Engineer: A phenylalanine on a loop marks this site, with a tyrosine nearby and helices alongside. The target is a DUF2383 domain-containing protein, and its partner is a 94-residue minibinder.

Target: MKTEKEILAEFVALVFKTNEAFDYLSKESLMKGSLTSVRLAANDAIEISSHMRKTDQAALDSKLLSIGLPSLSSFQNKNFREFMKVLNRGSIKKEQEYCLVRSISETEMLSHEQQESAYYMLECYEQART

Starting binder: SDEEIREKLDEIADEAYDILKELGKDNFNLNKLYIFIKLSVPFAGNYEDKIKLLIDGLKEVKKKVDEENAEKLQEIIERAEALLEEYERRMGLN

This is the structural model for those sequences.
């Protein structure tokens, strides 16, 4: 399963790929930075993607799917980014996170492995709070 | 010494980012280029690459703006080029 950092780095690299003269936002370069820096870059990439023409957004979405990344609409969903942080940590620590993970786990945005991880975290938290 | 280079780069970059941000407010392609440059600087691996990226990015924006803004950018480019020459001289990277 790809880590949050890998997923975000690949997404950012795809959003900015059209500027070949400045290859400082490649996956390789982004992976050398901090997770915090990659998250900030992803926020800007999401904003840029939302202002693209619909045909360009569809092309980006197809590229994301072809390399096994979440859909473009998943990245644009404000709650999905918080979900990825919880998934990366591997545990639910508070009720707000529980509600978030449960909501996302009921969608078609997750891979099978992500879904299994989400169900495990939900089960552990449910057992602890009884 | 590295602190001096960092402070000079931060000053030049901040001035550049202010101009680039203003240029990008009404032009999506310039805004995308501004964001690309701003994000790329932290991910360049050393000060030489950071300065080179800033220079190359400003030159690309300069090609796309009116003469008044091109002159403003050229002044900043020249300051960044001077900083790059100073850095390379200190580090023996010639």
């Amino acid at each position: 399963m790809k880590t949050e950092k890998e997923i975000l780095a690949e997404f950012v690299a795809l959003v900015f790929k059209t500027n070949e003269a400045f290859d400082y936002l490649s996956k390789e370069s982004l992976m050398k930075g901090s997770l915090t820096s990659v998250r900030l870059a992803a926020n800007d990439a999401i904003e840029i993607s939302s202002h693209m023409r619909k045909t360009d957004q569809a092309a980006l979405d197809s590229k994301l799917l072809s390399i096994g990344l979440p859909s473009l609409s998943s990245f644009q969903n404000k709650n999905f980014r918080e979900f990825m942080k919880v998934l990366n940590r591997g545990s639910i620590k508070k009720e707000q996170e529980y509600c978030l993970v449960r909501s996302i786990s009921e969608t078609e945005m997750l891979s099978h492995e992500q879904q299994e991880s989400a169900y495990y975290m939900l089960e552990c938290y449910e057992q602890a709070r009884t | 010494s590295d602190e001096e280079i960092r402070e000079k780069l931060d000053e030049i970059a901040d001035e550049a980012y202010d101009i680039l941000k203003e240029l990008g407010k009404d032009n999506f392609n310039l805004n995308k280029l501004y964001i690309f440059i701003k994000l790329s600087v932290p991910f360049a691996g050393n000060y030489e690459d950071k300065i080179k990226l800033l220079i190359d990015g400003l030159k690309e924006v300069k090609k796309k703006v009116d003469e008044e803004n091109a002159e403003k950018l050229q002044e900043i480019i020249e300051r960044a080029e001077a900083l790059l020459e100073e850095y390379e001289r200190r580090m023996g990277l010639n």

Analyst: Every structure and outcome here is a computational prediction, and none comes from an assay. The binder's second helix lies across target Phe16, Leu25 and Ile48, while its third meets the target's loop aromatics, Phe22 and Tyr24. Each mutant is built on the best design so far, the incumbent, and compared with it.

Engineer: Binder Phe36, in the second helix, rests against target Phe16, Phe22 and Leu25. Is Phe36Arg predicted to be the better binder?

Analyst: No, predicted worse. No reliable pose emerges, but a long, charged side chain plausibly suits this nonpolar patch poorly.

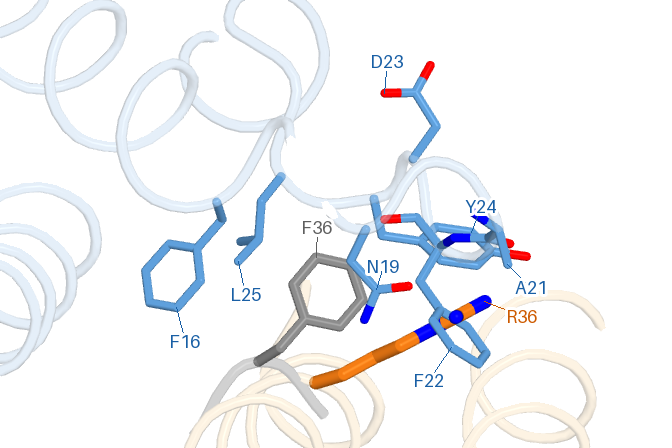
Phe36Arg, overlaid on the earlier pose, with the old side chain gray, the new one orange and target residues, including Phe16, Phe22 and Leu25, blue. Each close-up shows one of several predicted models, with close polar atoms joined by dashes; the description keeps to bonds found in a majority of the models.

Engineer: Ala44, on a binder loop, touches target Tyr24. Would Ala44Leu be a step backward?

Analyst: Yes, predicted binding worsens. The mutant's placement is uncertain; perhaps leucine needs more room than the tyrosine leaves.

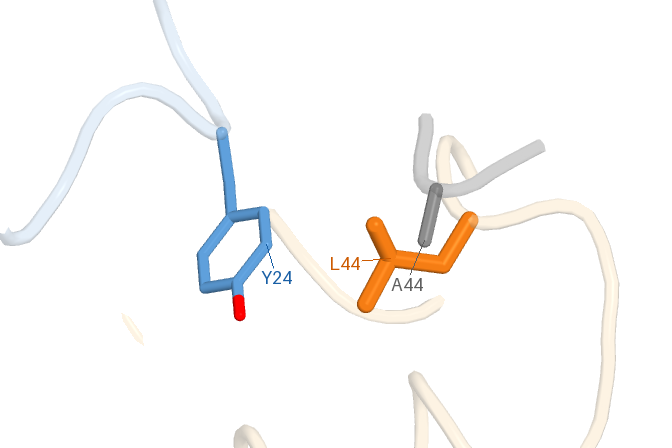
Ala44Leu beside target Tyr24.

Engineer: Leu33, in the binder's second helix, has no steady target contact. What happens with Leu33Val?

Analyst: Binding probably deteriorates. There is no dependable pose, and contacts don't explain the loss, though valine generally favors helices less than leucine.

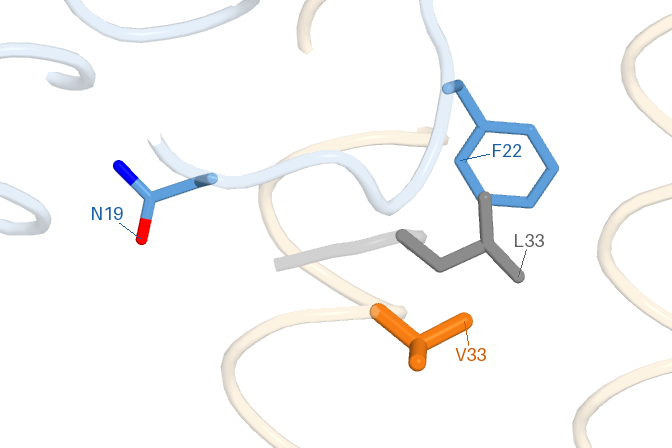
Leu33Val with target Asn19 and Phe22.

Engineer: Ser40, on the same helix, grazes target Tyr24 and Leu25. How does Ser40Met compare with the incumbent?

Analyst: It is predicted to bind worse and finds no convincing pose. Methionine may be too long for the space beside the target loop.

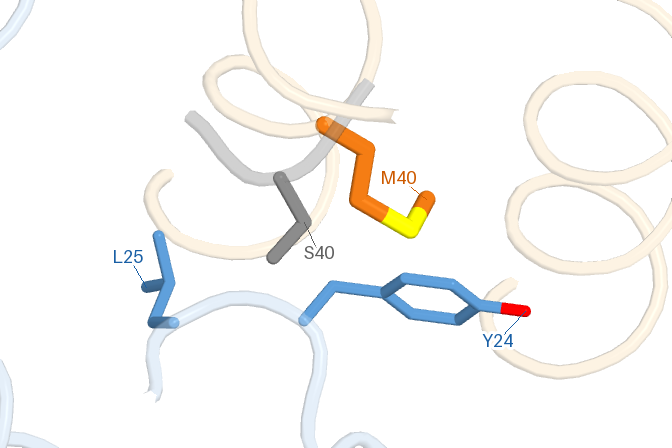
Ser40Met, overlaid on the earlier pose, near target Tyr24 and Leu25.

Engineer: Back to binder Phe36, against target Phe16, Phe22 and Leu25. Say what Phe36Asn does to the interaction.

Analyst: It greatly tightens the predicted interaction, and this mutant becomes the incumbent. Asparagine keeps target Phe16 and Phe22, while binder Ile37 and Leu53 gain Phe22 and binder Phe43 reaches target Ser29. The smaller side chain may let its neighbors settle closer.

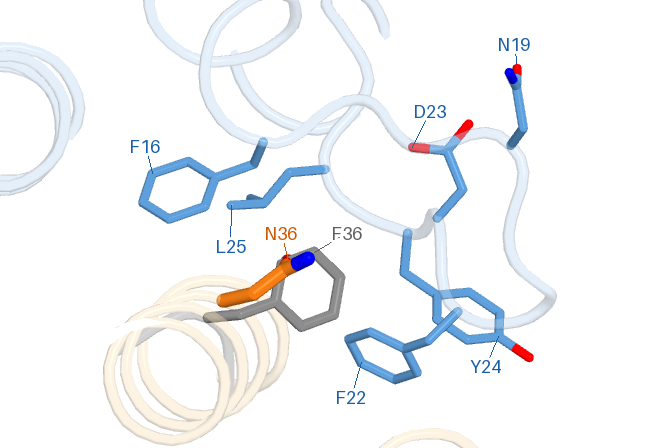
Phe36Asn among target Phe16, Phe22 and Leu25.

Engineer: Gly57, in the binder's third helix, just brushes target Phe22. Is Gly57Tyr predicted to bind better?

Analyst: No, far worse, with no trustworthy pose. The added ring probably competes for the space that target Phe22 occupies.

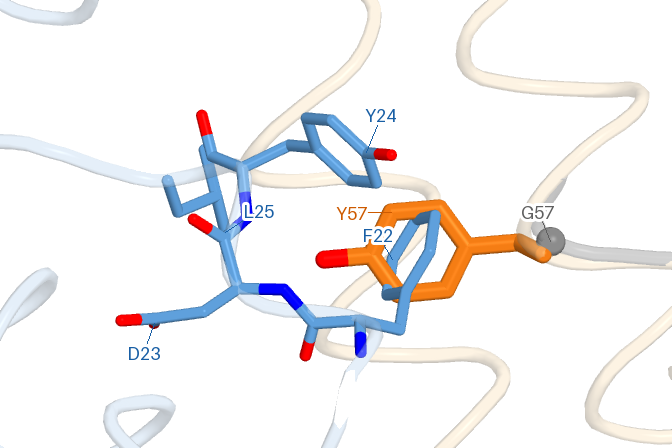
Gly57Tyr, overlaid on the earlier pose, near target Phe22 and Tyr24.

Engineer: Binder Ser40 now skims target Phe22 as well as Tyr24 and Leu25. Would Ser40Phe be a step backward?

Analyst: Yes, a large one in the prediction. The pose is unresolved, but crowding would fit both this and the methionine result.

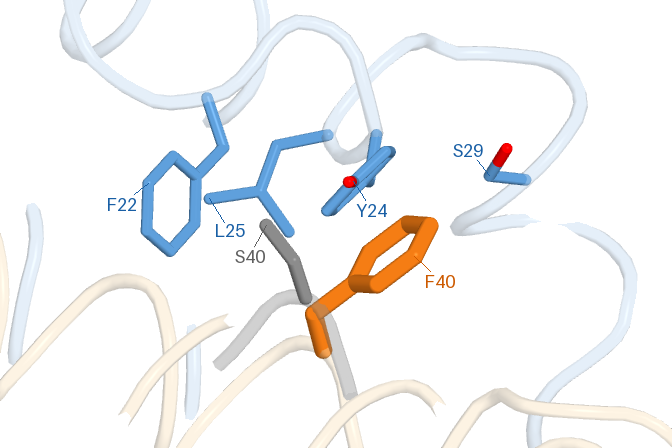
Ser40Phe with target Phe22, Tyr24, Leu25 and Ser29.

Engineer: Lys32, in the binder's second helix, hydrogen-bonds to the backbone of target Val15 and leans on target Phe16 and Ile48. What happens with Lys32Leu?

Analyst: Binding probably deteriorates. Leucine keeps both packing partners but cannot make the hydrogen bond. Binder Ile35 also loses target Asp44, and binder Phe43 loses target Ser29, so several losses may add up.

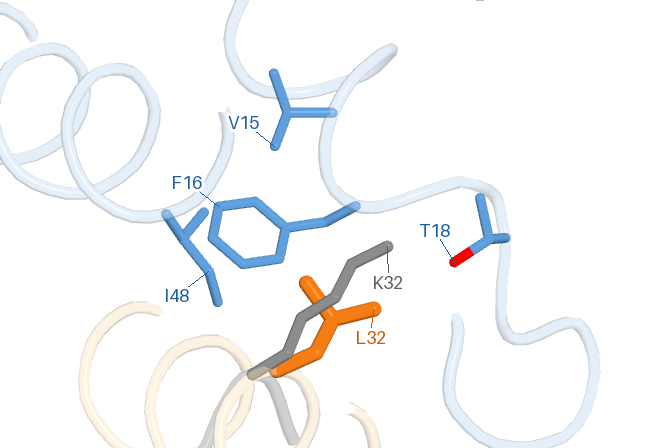
Lys32Leu near target Val15, Phe16 and Ile48.

Engineer: A turn along, binder Ile35 contacts target Phe16 and Asp44. How does Ile35Leu compare with the incumbent?

Analyst: It is expected to bind comparably, so isoleucine stays. Leucine retains those contacts and adds target Ile48, while binder Asp56 loses target Tyr24. The gain and loss may cancel.

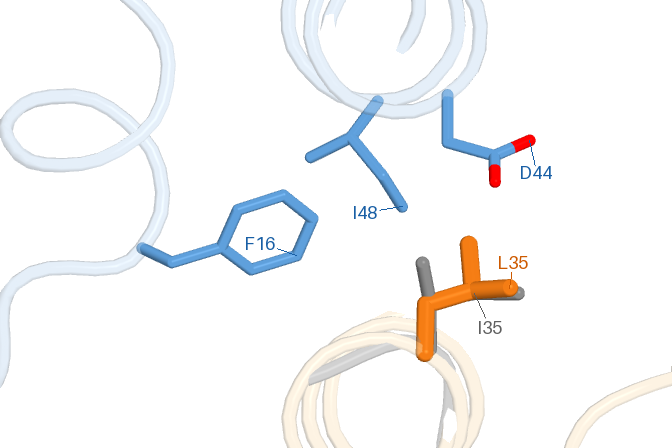
Ile35Leu with target Phe16, Asp44 and Ile48.

Engineer: Phe43, at the end of the binder's second helix, nestles among target Ser29, Leu30, Gly33, Ser37 and Val38. Say what Phe43Asn does.

Analyst: It sharply loosens the modelled interaction, leaving no clear pose. The target's small glycine and serines probably form a hollow that a ring fills and a short polar amide cannot.

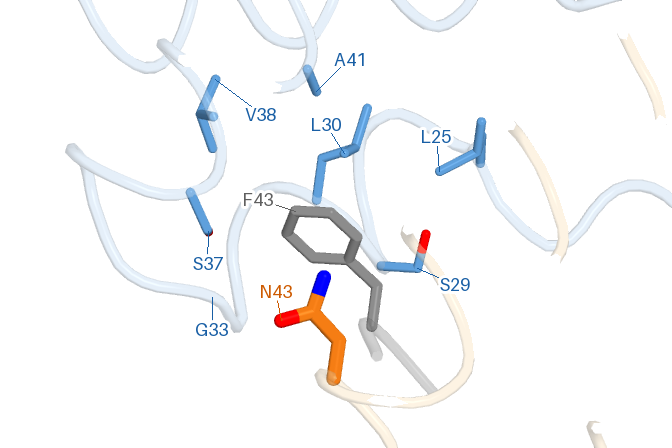
Phe43Asn amid target Ser29, Leu30, Gly33, Ser37 and Val38.

Engineer: At that helix's other end, binder Phe28 sits against target Ile48, His51 and Met52. Is Phe28Trp predicted to be better?

Analyst: No, predicted far worse. Tryptophan trades target Met52 for Glu47. Binder Lys32 loses its bond to target Val15 and its contact with Phe16, and binder Phe43 loses target Ser29. The larger ring seems to disturb the fit along the helix.

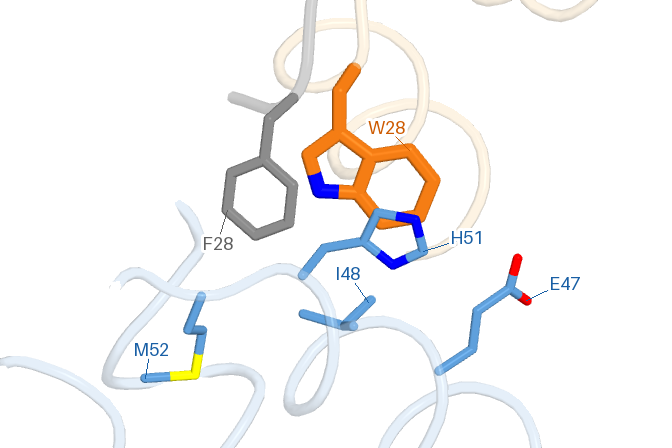
Phe28Trp beside target Glu47, Ile48, His51 and Met52.

Engineer: Binder Ser40 still only grazes target Phe22, Tyr24 and Leu25. Would Ser40Ile set the binder back?

Analyst: Yes, computed binding worsens greatly. Isoleucine contacts target Tyr24 and makes a backbone hydrogen bond with it, but the binder shifts. Despite other new bonds, such as binder Asn31 to target Glu47, binder Phe28 loses target Met52 and binder Lys32 loses target Val15 and Phe16. Bulk here apparently forces a poorer overall fit.

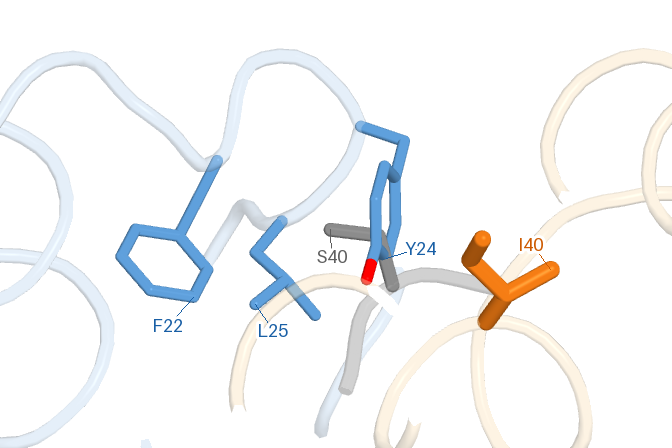
Ser40Ile against target Phe22, Tyr24 and Leu25.

Engineer: In the incumbent, binder Lys32 bonds to target Val15 and touches Phe16 and Ile48. What happens with Lys32Phe?

Analyst: Binding probably stays level, and lysine is retained. The ring keeps target Phe16 and Ile48, though the hydrogen bond goes and binder Ile35 loses target Asp44. A broad aromatic face may compensate where leucine cannot.

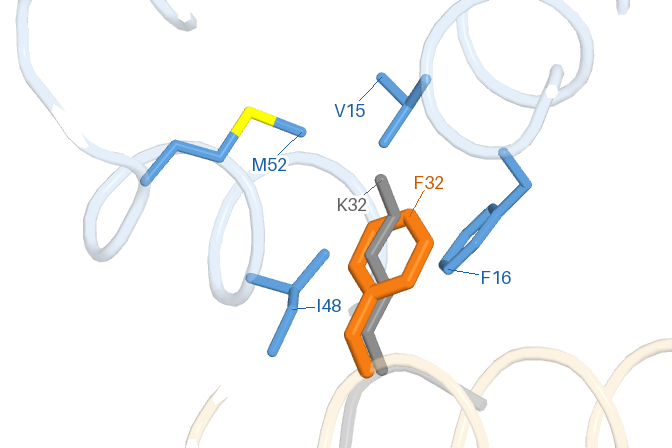
Lys32Phe with target Val15, Phe16, Ile48 and Met52.

Engineer: Next door, binder Asn31 scarcely reaches target Ile48. How does Asn31Phe compare with the incumbent?

Analyst: It is predicted to bind worse, although the ring does settle against Ile48. Elsewhere, binder Glu60 comes close to target Glu20, and repulsion between those negative charges may contribute.

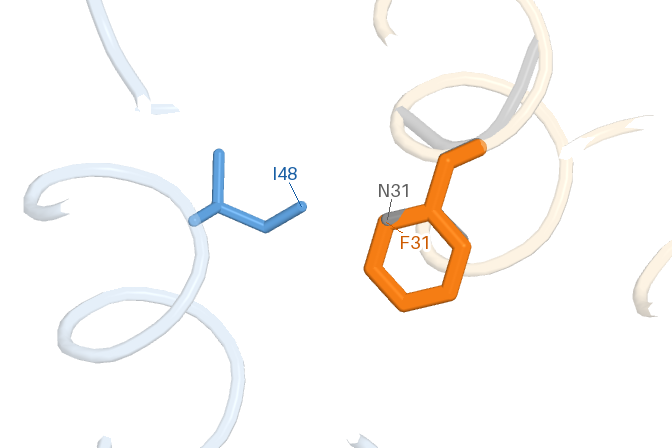
Asn31Phe near target Ile48, with the old binder overlaid on the new pose.

Engineer: Glu60, in the binder's third helix, makes only glancing contact with target Ala21 and Phe22. Say what Glu60Ile does.

Analyst: It tightens the predicted interaction, and the change is carried forward. Isoleucine lies against target Glu20 and Phe22, probably offering the ring a better nonpolar surface while removing a negative charge near the glutamate.

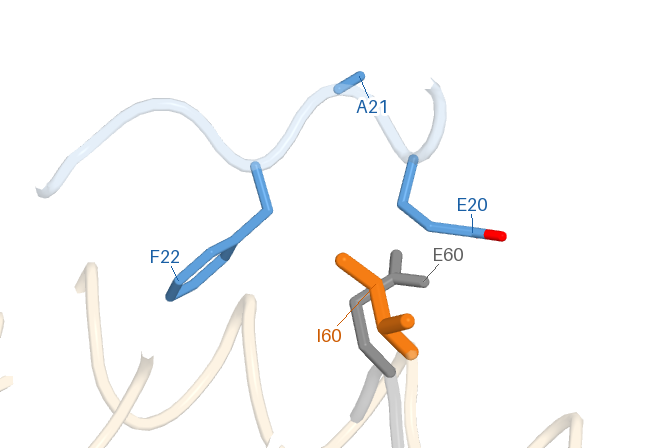
Glu60Ile beside target Glu20, Ala21 and Phe22.

Engineer: Binder Phe28 still spans target Ile48, His51 and Met52. Is Phe28Leu predicted to be the better binder?

Analyst: No, far worse. Leucine holds only His51. Taken with tryptophan, this suggests a spot closely matched to phenylalanine's size and shape.

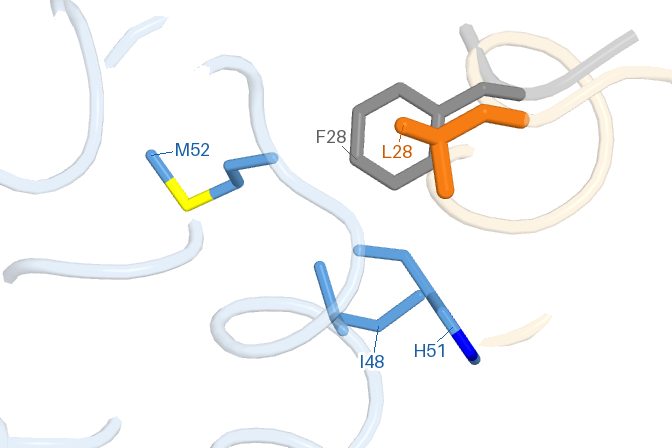
Phe28Leu with target Ile48, His51 and Met52.

Engineer: Leu53, in the binder's third helix, presses against target Phe22 and Tyr24. Would Leu53Ala be a step backward?

Analyst: No, a predicted step forward, giving a new incumbent. Alanine keeps only Tyr24, and binder Leu39 loses target Asp44. However, binder Ser40 gains target Phe22, and binder Phe43 gains target Leu25 and Ala41. Trimming the side chain may let the second helix seat better.

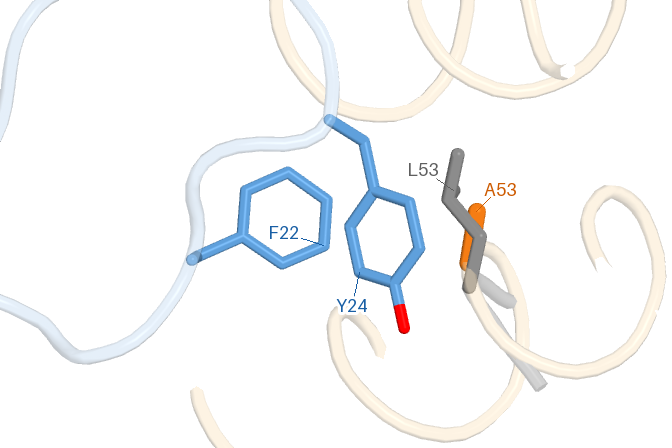
Leu53Ala near target Phe22 and Tyr24.

Engineer: Binder Gly57 remains in faint contact with target Phe22. What happens with Gly57Ser?

Analyst: Binding probably deteriorates. Serine meets Phe22, but binder Ile37, Ser40 and Asp56 all lose it. As with tyrosine, a side chain here seems to get in the ring's way.

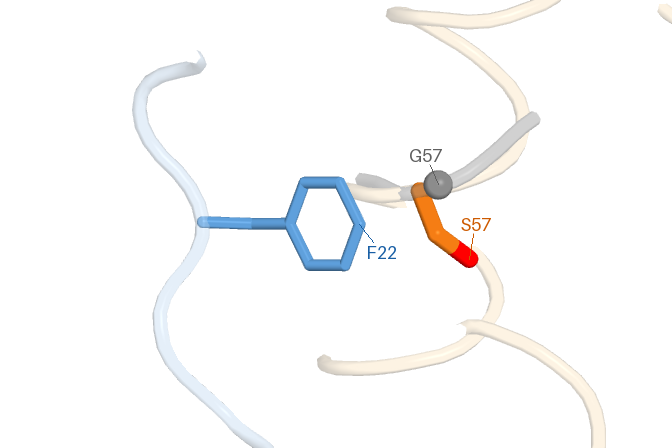
Gly57Ser beside target Phe22.

Engineer: Which design comes out best overall?

Analyst: The one carrying Phe36Asn, Glu60Ile and Leu53Ala. It is predicted to bind far better than the start, with a confidently modelled interface.

Final binder: SDEEIREKLDEIADEAYDILKELGKDNFNLNKLYINIKLSVPFAGNYEDKIKALIDGLKIVKKKVDEENAEKLQEIIERAEALLEEYERRMGLN

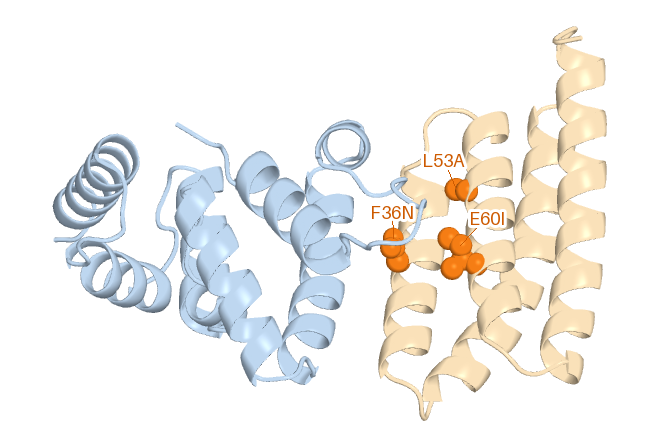
The final complex, with the target pale blue, the binder pale orange and side chains that differ from the start as orange spheres.

Engineer: What does this target want from a binder?

Analyst: The predictions favor a phenylalanine at each end of the second helix: binder Phe28 against target Ile48, His51 and Met52, and binder Phe43 in the hollow around target Gly33. Between them, binder Lys32, Ile35, Asn36 and Leu39 gather around target Phe16. Position 32 accepts lysine or phenylalanine, and 35 isoleucine or leucine. At 36, compact asparagine is preferred to phenylalanine or arginine, and in the final model it hydrogen-bonds to the backbone of target Phe16.

Around target Phe22 and Tyr24, the predictions favor leaving room, with serine at binder position 40, alanine at 44 and 53, and glycine at 57. Isoleucine is preferred to glutamate at binder position 60, near target Glu20. In the final model, binder Lys64 forms a salt bridge with that Glu20, and binder Asp56 hydrogen-bonds to target Tyr24. The predictions argue against resizing either phenylalanine anchor, placing negative charge near target Glu20, or adding bulk against the target loop, even where the larger residue gains contacts of its own.